Interviewer: The target is a heavy metal translocating P-type ATPase from Gloeothece, possibly just one domain, and the binder is a nanobody.

Target sequence: MEYDVVHQVPGRVRYRIPQLAHDPELVENLQFLLGREEYVTEVRIKPFASSLVVSYQTESLSAEKVQTQLENLFKIADLVFPKEVQKKP

Starting nanobody: QVQLQESGGGLVQAGGSLRLSCAASGSITDDNLVGWYRQAPGKQREFVAISYVDIIVYAGSVKGRFTISRDNAKNTVYLQMNSLEPEDTAVYYCNVVENRVDYWGQGTQVTVSA

The predicted pose of the binder on its target:
């Protein structure tokens, strides 16, 4: 999926993701996957505005590492329905 | 820079099995998103399986038949393919994400005959 960083400060990043406006399963997948992450403190999605805001802890992970992990989760969220996400055995 | 080399492709009859391997030139940890994709002639590349930390996802068409695994000590990713069908015929590509960069192998041909 296509995404851009619109704004970022320590502990908070906003993405523009046009697909959010017409893919309700992507919204569900992102909320599920991001909500599992201990370093994520808040997820706010405004699908009509194509906006995802992620707030996160800054103590243990650099902003670059957080962005890397978020982008890996974006790939996963785009590939599946929520009920098909499986934990590694 | 990560270099990836797939192996294990070939010709197999429908209902058969193959195991694909992908050897990476650098360290792979569970924090690397790894996956298998395939491209049949005249089609776009499609995802087959991915593994990231404690998450494994399969395309619906291969779920229950294919298994992704990895051996991080060997820097190798595997795809076990069982109950192969002619529709599984494609070039299979290994993918590893490191430092926000996608690395791809050259691909290995899998051909499933009726």
């Amino acid at each position: 999926m296509e995404y851009d960083v619109v704004h970022q400060v320590p502990g908070r990043v906003r993405y523009r993701i046009p697909q959010l406006a017409h893919d309700p399963e992507l919204v569900e997948n992102l909320q599920f996957l991001l909500g599992r992450e201990e370093y994520v403190t808040e997820v706010r999605i405004k699908p009509f505005a194509s906006s995802l805001v992620v707030s996160y802890q800054t103590e243990s992970l650099s902003a670059e590492k957080v962005q890397t992990q978020l982008e890996n989760l974006f790939k996963i969220a785009d590939l599946v329905f929520p009920k098909e996400v499986q934990k590694k055995p | 820079q990560v270099q990836l080399q797939e192996s294990g492709g070939g010709l197999v009859q429908a209902g058969g099995s193959l195991r694909l391997s992908c050897a990476a030139s650098g360290s792979i940890t569970d924090d690397n998103l790894v996956g298998w994709y395939r491209q049949a002639p005249g089609k776009q590349r499609e995802f087959v399986a991915i593994s990231y930390v404690d998450i494994i996802v399969y395309a619906g068409s291969v779920k229950g038949r294919f298994t992704i695994s990895r051996d991080n000590a060997k820097n190798t990713v595997y795809l076990q393919m069982n109950s192969l069908e002619p529709e599984d015929t494609a070039v299979y590509y290994c993918n590893v994400v490191e430092n926000r960069v996608d690395y791809w192998g050259q691909g290995t041909q899998v051909t499933v005959s009726a």

Where is the site?

Designer: It spans the target's helical residues Leu33, Arg36 and much of Thr68 to Ile76, plus loop residues including Glu37, Leu79, Phe81 and Lys88. Numbering is sequential along each chain, without an antibody scheme. All structures and binding effects here are model predictions, and experiments might disagree.

Interviewer: The starting nanobody is our reference, the best design so far. What does D102G do in CDR3?

Designer: Asp102 forms a salt bridge with the target's Lys75. Replacing it brings a large predicted loss. No reliable pose emerges, suggesting that this charge pair helps anchor the binder.

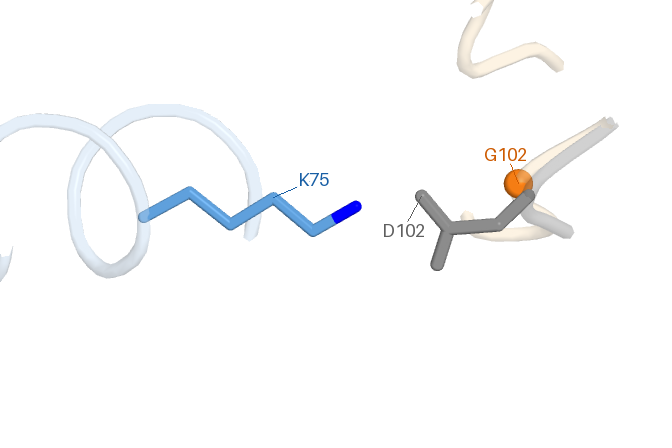
D102G overlaid on the reference pose near Lys75, with the old side chain gray, the new one orange and target residues blue. Here and below, any dashes link polar atoms that lie close in one sampled model; the discussion ignores those that don't recur across predictions.

Interviewer: What about D54L with Y58M, in CDR2?

Designer: Asp54 has a salt bridge to the target's Arg36 and a backbone hydrogen bond to Lys88; Tyr58 grazes Glu84 and Gln86. Computed binding goes down. Leu54 rests against the target's Lys87 instead, and Met58 finds no lasting partner. The missing salt bridge may explain it, though either edit could contribute.

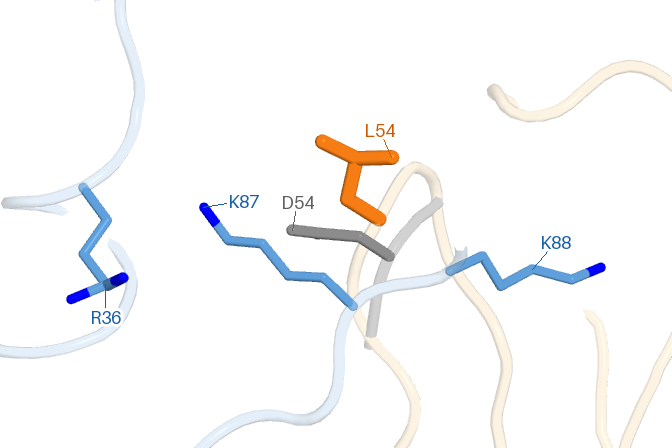
D54L with the target's Arg36, Lys87 and Lys88.

Interviewer: And V53D with D54Y?

Designer: Val53 brushes the target's Lys88, and Asp54 holds Arg36 and Lys88. Predicted affinity is lower. Asp53 makes no stable contact, and Tyr54 only skims the target's Arg36, Gln86 and Lys88. Shifting the acid one position apparently cannot replace its pairing, even with a new salt bridge from the binder's Lys63 to the target's Glu84.

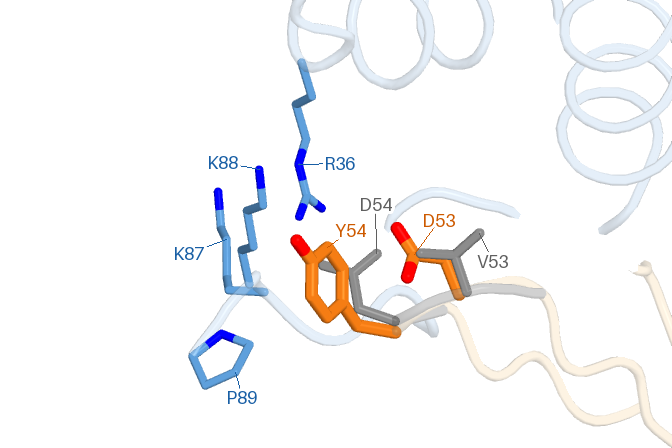
V53D and D54Y with the target's Arg36, Lys87, Lys88 and Pro89.

Interviewer: How does D54G fare with V97L?

Designer: Asp54 has those same partners, while CDR3's Val97 lightly touches the target's Asn72 and Lys75. The predicted effect is strongly negative. Gly54 disengages, Leu97 keeps the light contacts, and the binder's Arg100 leaves the target's Thr68. Glycine may loosen the loop besides removing the charge.

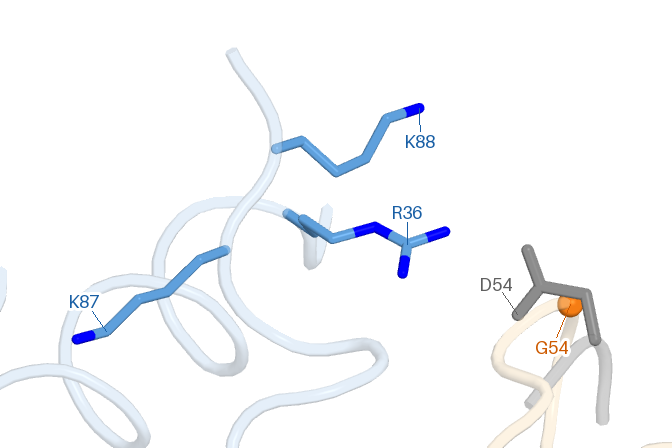
D54G with the target's Arg36, Lys87 and Lys88.

Interviewer: What happens with I55V and I56Y?

Designer: In CDR2, Ile55 lies against the target's Arg36 and Ile76; Ile56 meets Lys88 and hydrogen-bonds to Gln86, backbone to backbone. The pair is expected to hurt. Val55 touches the target's Leu33 instead, and Tyr56 has no regular partner. Valine may be too short, or tyrosine may displace the backbone.

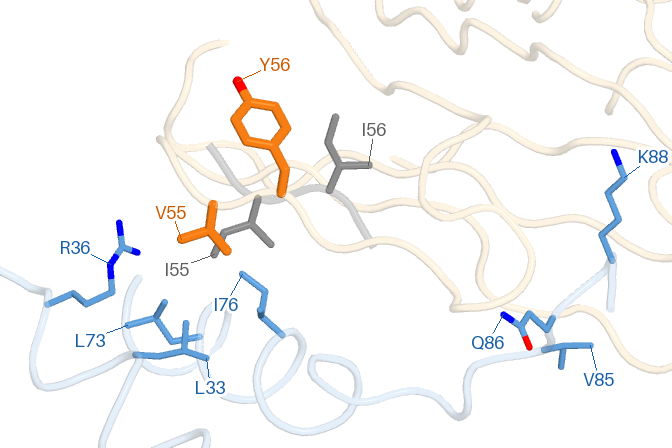
I55V and I56Y with target residues including Leu33, Arg36, Ile76, Gln86 and Lys88.

Interviewer: Suppose I50A accompanies D102F?

Designer: CDR2's Ile50 sits on the target's Ile76 and Leu79, and Asp102 pairs with Lys75. Computed binding falls sharply. The pose becomes uncertain. Losing the acid could suffice, as in round one, so alanine's share is unknown.

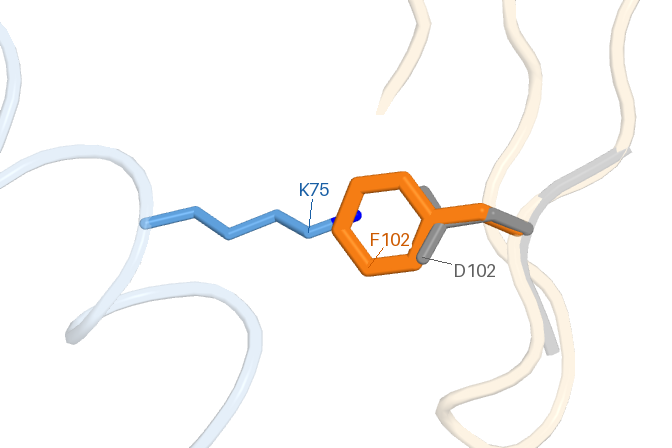
D102F overlaid on the reference pose near the target's Lys75.

Interviewer: And Y52L with D54Y?

Designer: CDR2's Tyr52 covers the target's Asn72, Leu73 and Ile76, while Asp54 engages Arg36 and Lys88. This is a large predicted loss. Leu52 keeps tyrosine's partners, Tyr54 loses hold, and the binder's Asp31 meets the target's Lys65. The drop exceeds the earlier D54Y round's, hinting that the ring at 52 matters too.

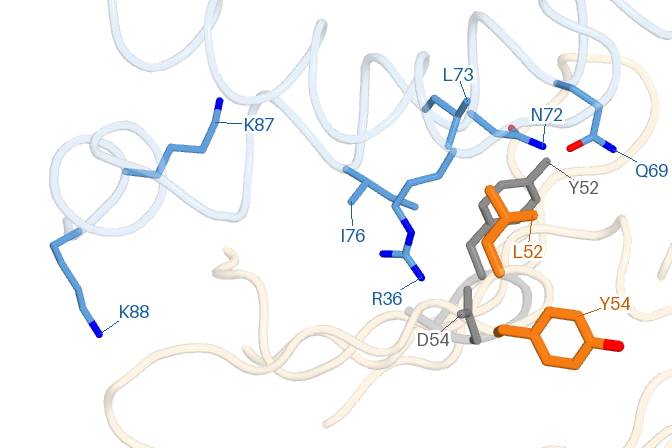
Y52L and D54Y with target residues including Arg36, Asn72, Leu73, Ile76 and Lys88.

Interviewer: What do L33E and I50Y do?

Designer: The binder's Leu33, in CDR1, nestles against the target's Asn72, Lys75 and Ile76; Ile50 contacts Ile76 and Leu79. Predicted affinity is far lower. Without a dependable pose, I can only suspect that charge and extra bulk suit this largely nonpolar patch poorly.

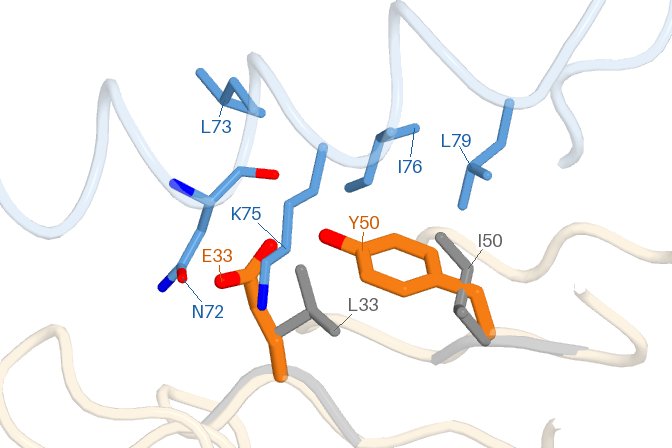
L33E and I50Y overlaid on the reference pose near the target's Asn72, Leu73, Lys75, Ile76 and Leu79.

Interviewer: And L33Y alone?

Designer: It replaces that same leucine against the target's Asn72, Lys75 and Ile76, and is expected to hurt badly. The binder's placement is unresolved. Tyrosine may be too large for the space.

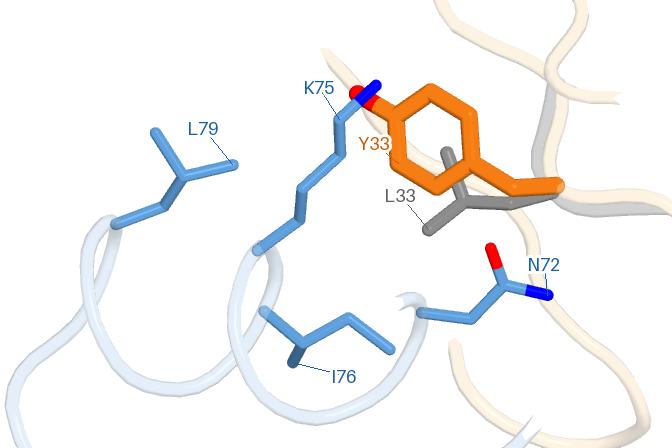
L33Y overlaid on the reference pose near the target's Asn72, Lys75, Ile76 and Leu79.

Interviewer: How about N99G with R100V, in CDR3?

Designer: Asn99 has no consistent contact. Arg100 lies along the target's Thr68 and Glu71, with a salt bridge to Glu71 and a hydrogen bond to Gln67. Computed binding goes up, and this becomes the reference. Gly99's backbone hydrogen-bonds to the target's Asn72, while Val100 keeps only the packing. The binder's Val57 also reaches the target's Phe81, and its Lys63 pairs with Glu84. The smaller residues may let the loop settle closer, but their contributions cannot be separated.

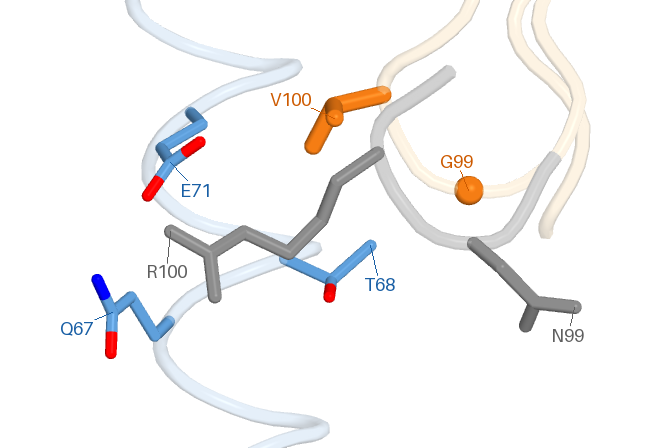
N99G and R100V with the target's Gln67, Thr68 and Glu71.

Interviewer: What does V57L do from there?

Designer: CDR2's Val57 now leans on the target's Phe81. The edit gives a predicted gain and joins the reference. Leu57 keeps that partner, though the binder's Leu33 slips off the target's Asn72. The longer side chain probably covers the aromatic ring better.

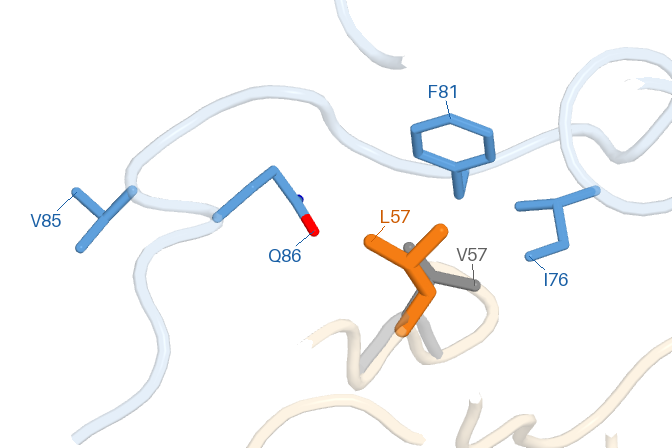
V57L with the target's Ile76, Phe81, Val85 and Gln86.

Interviewer: And I50P with I55K?

Designer: Ile50 rests on the target's Ile76 and Leu79; Ile55 now only grazes Leu33, Arg36, Glu37, Leu73 and Ile76. The predicted effect is heavily negative. No convincing pose remains. Proline could distort the strand, or lysine could be repelled by the target's Arg36.

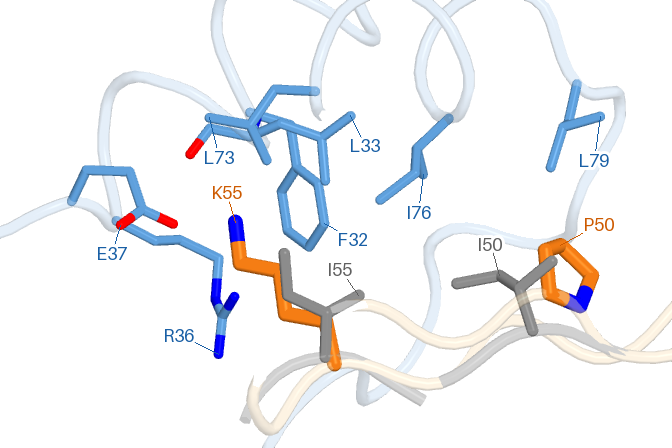
I50P and I55K overlaid on the reference pose near target residues including Arg36, Ile76 and Leu79.

Interviewer: What about V53K with I55L?

Designer: Val53 is faintly in contact with the target's Lys88, and Ile55 has those same loose contacts. Predicted affinity is higher, so both enter the reference. Lys53 forms a salt bridge with the target's Glu37 and a hydrogen bond with Gln69, while Leu55 settles onto Arg36 and Ile76. The binder's Asp54 also no longer sits near the like-charged Glu37. Better charge matching and snugger packing could both contribute.

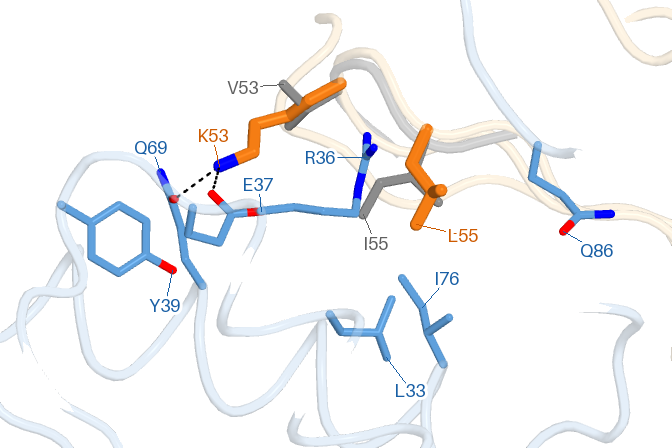
V53K and I55L with target residues including Arg36, Glu37, Gln69 and Ile76.

Interviewer: And I56L?

Designer: Ile56 now just brushes the target's Gln86. Computed binding is essentially unchanged, and the reference stays. Leu56 makes no persistent contact, so this side chain seems peripheral.

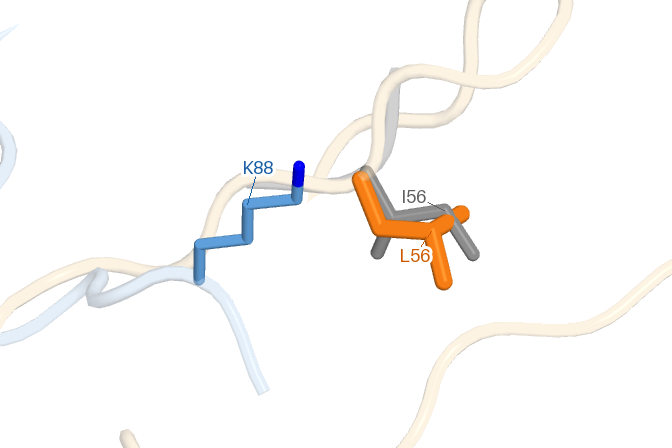
I56L with the target's Lys88.

Interviewer: What does L33N do?

Designer: The binder's Leu33 currently presses on the target's Lys75 and Ile76. The predicted loss is large. Asn33 keeps only Ile76, while the binder's Tyr52 and Val100 lose the target's Asn72 and Thr68, respectively. Together with the tyrosine result, this suggests a need for both leucine's size and its nonpolar character.

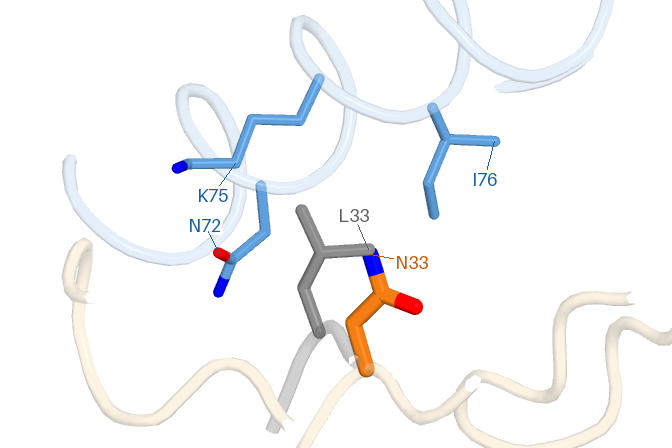
L33N with the target's Asn72, Lys75 and Ile76.

Interviewer: How do Y52H and D54Q fare?

Designer: Tyr52 spans the target's Asn72, Leu73 and Ile76; Asp54 pairs with Arg36 and touches Lys88. Computed binding goes down steeply. The pose is unreliable, perhaps because histidine offers less nonpolar surface and glutamine lacks the charge.

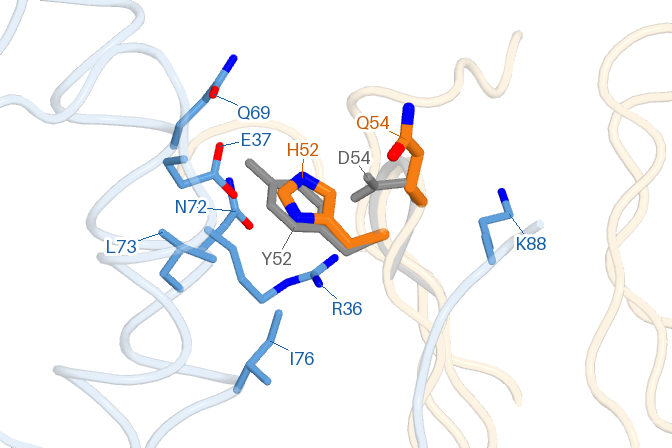
Y52H and D54Q overlaid on the reference pose near target residues including Arg36, Asn72, Leu73 and Ile76.

Interviewer: And Y58W?

Designer: Tyr58 skims the target's Phe81 and Pro82. Predicted affinity is about level, so tyrosine stays. Trp58 has the same faint contacts, its larger ring apparently adding little.

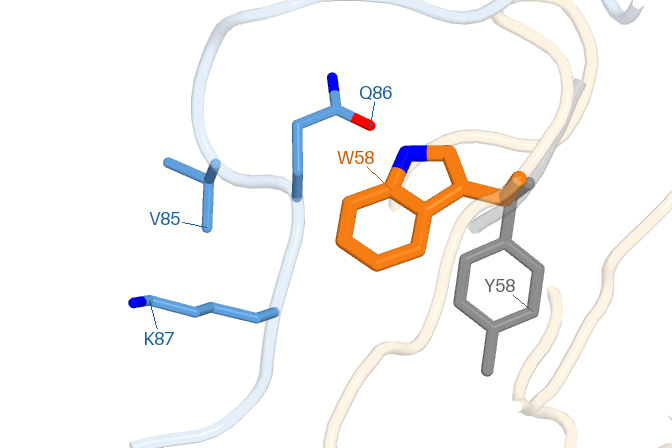
Y58W with the target's Val85, Gln86 and Lys87.

Interviewer: What about L55I with D102G?

Designer: Leu55 sits against the target's Arg36 and Ile76, and Asp102 pairs with Lys75. These edits are expected to hurt greatly. No trustworthy pose appears. D102G is the likelier cause, since earlier references accommodate Ile55.

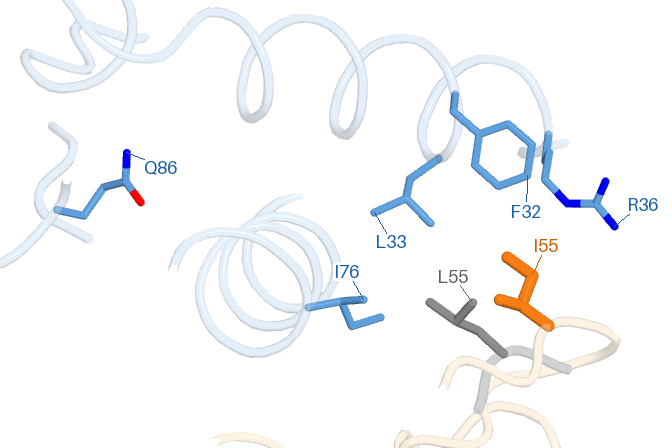
L55I overlaid on the reference pose near the target's Phe32, Leu33, Arg36, Ile76 and Gln86.

Interviewer: Which design is best overall?

Designer: The one carrying V53K, I55L, V57L, N99G and R100V. Its predicted affinity is far higher than the start's, and its interface is modelled with confidence.

Final nanobody: QVQLQESGGGLVQAGGSLRLSCAASGSITDDNLVGWYRQAPGKQREFVAISYKDLILYAGSVKGRFTISRDNAKNTVYLQMNSLEPEDTAVYYCNVVEGVVDYWGQGTQVTVSA

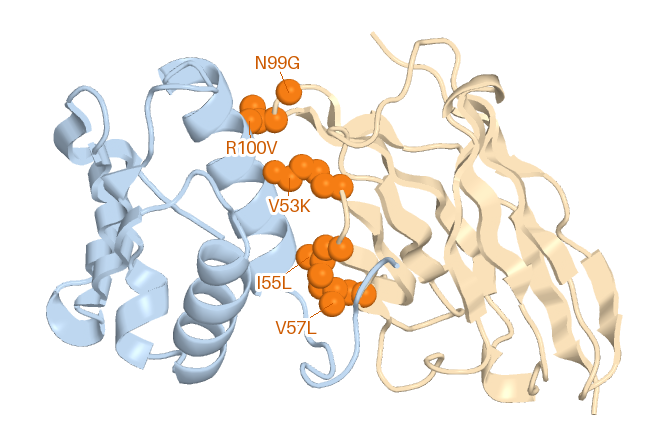
The final complex, with the target pale blue, the binder pale orange and side chains that differ from the start as orange spheres.

Interviewer: So what does this target want from a binder?

Designer: The predictions favor a nonpolar core around the target's Ile76 and Leu79, supplied by the binder's Leu33, framework Phe47, Ile50, Tyr52 and Leu55, with Leu57 reaching the target's Phe81. Around it they favor matched charges: the binder's Asp102, Asp54 and Lys53 facing the target's Lys75, Arg36 and Glu37, respectively. In CDR3, compact Gly99 and Val100 together suit the target's helix, offering backbone hydrogen bonds to Asn72 and Lys75.

They argue against removing Asp102 or putting bulky or polar residues at binder position 33. Replacing Asp54, Ile50 or Tyr52 also looks risky, though that evidence comes only from paired edits. Conservative swaps at binder positions 56 and 58 make little predicted difference.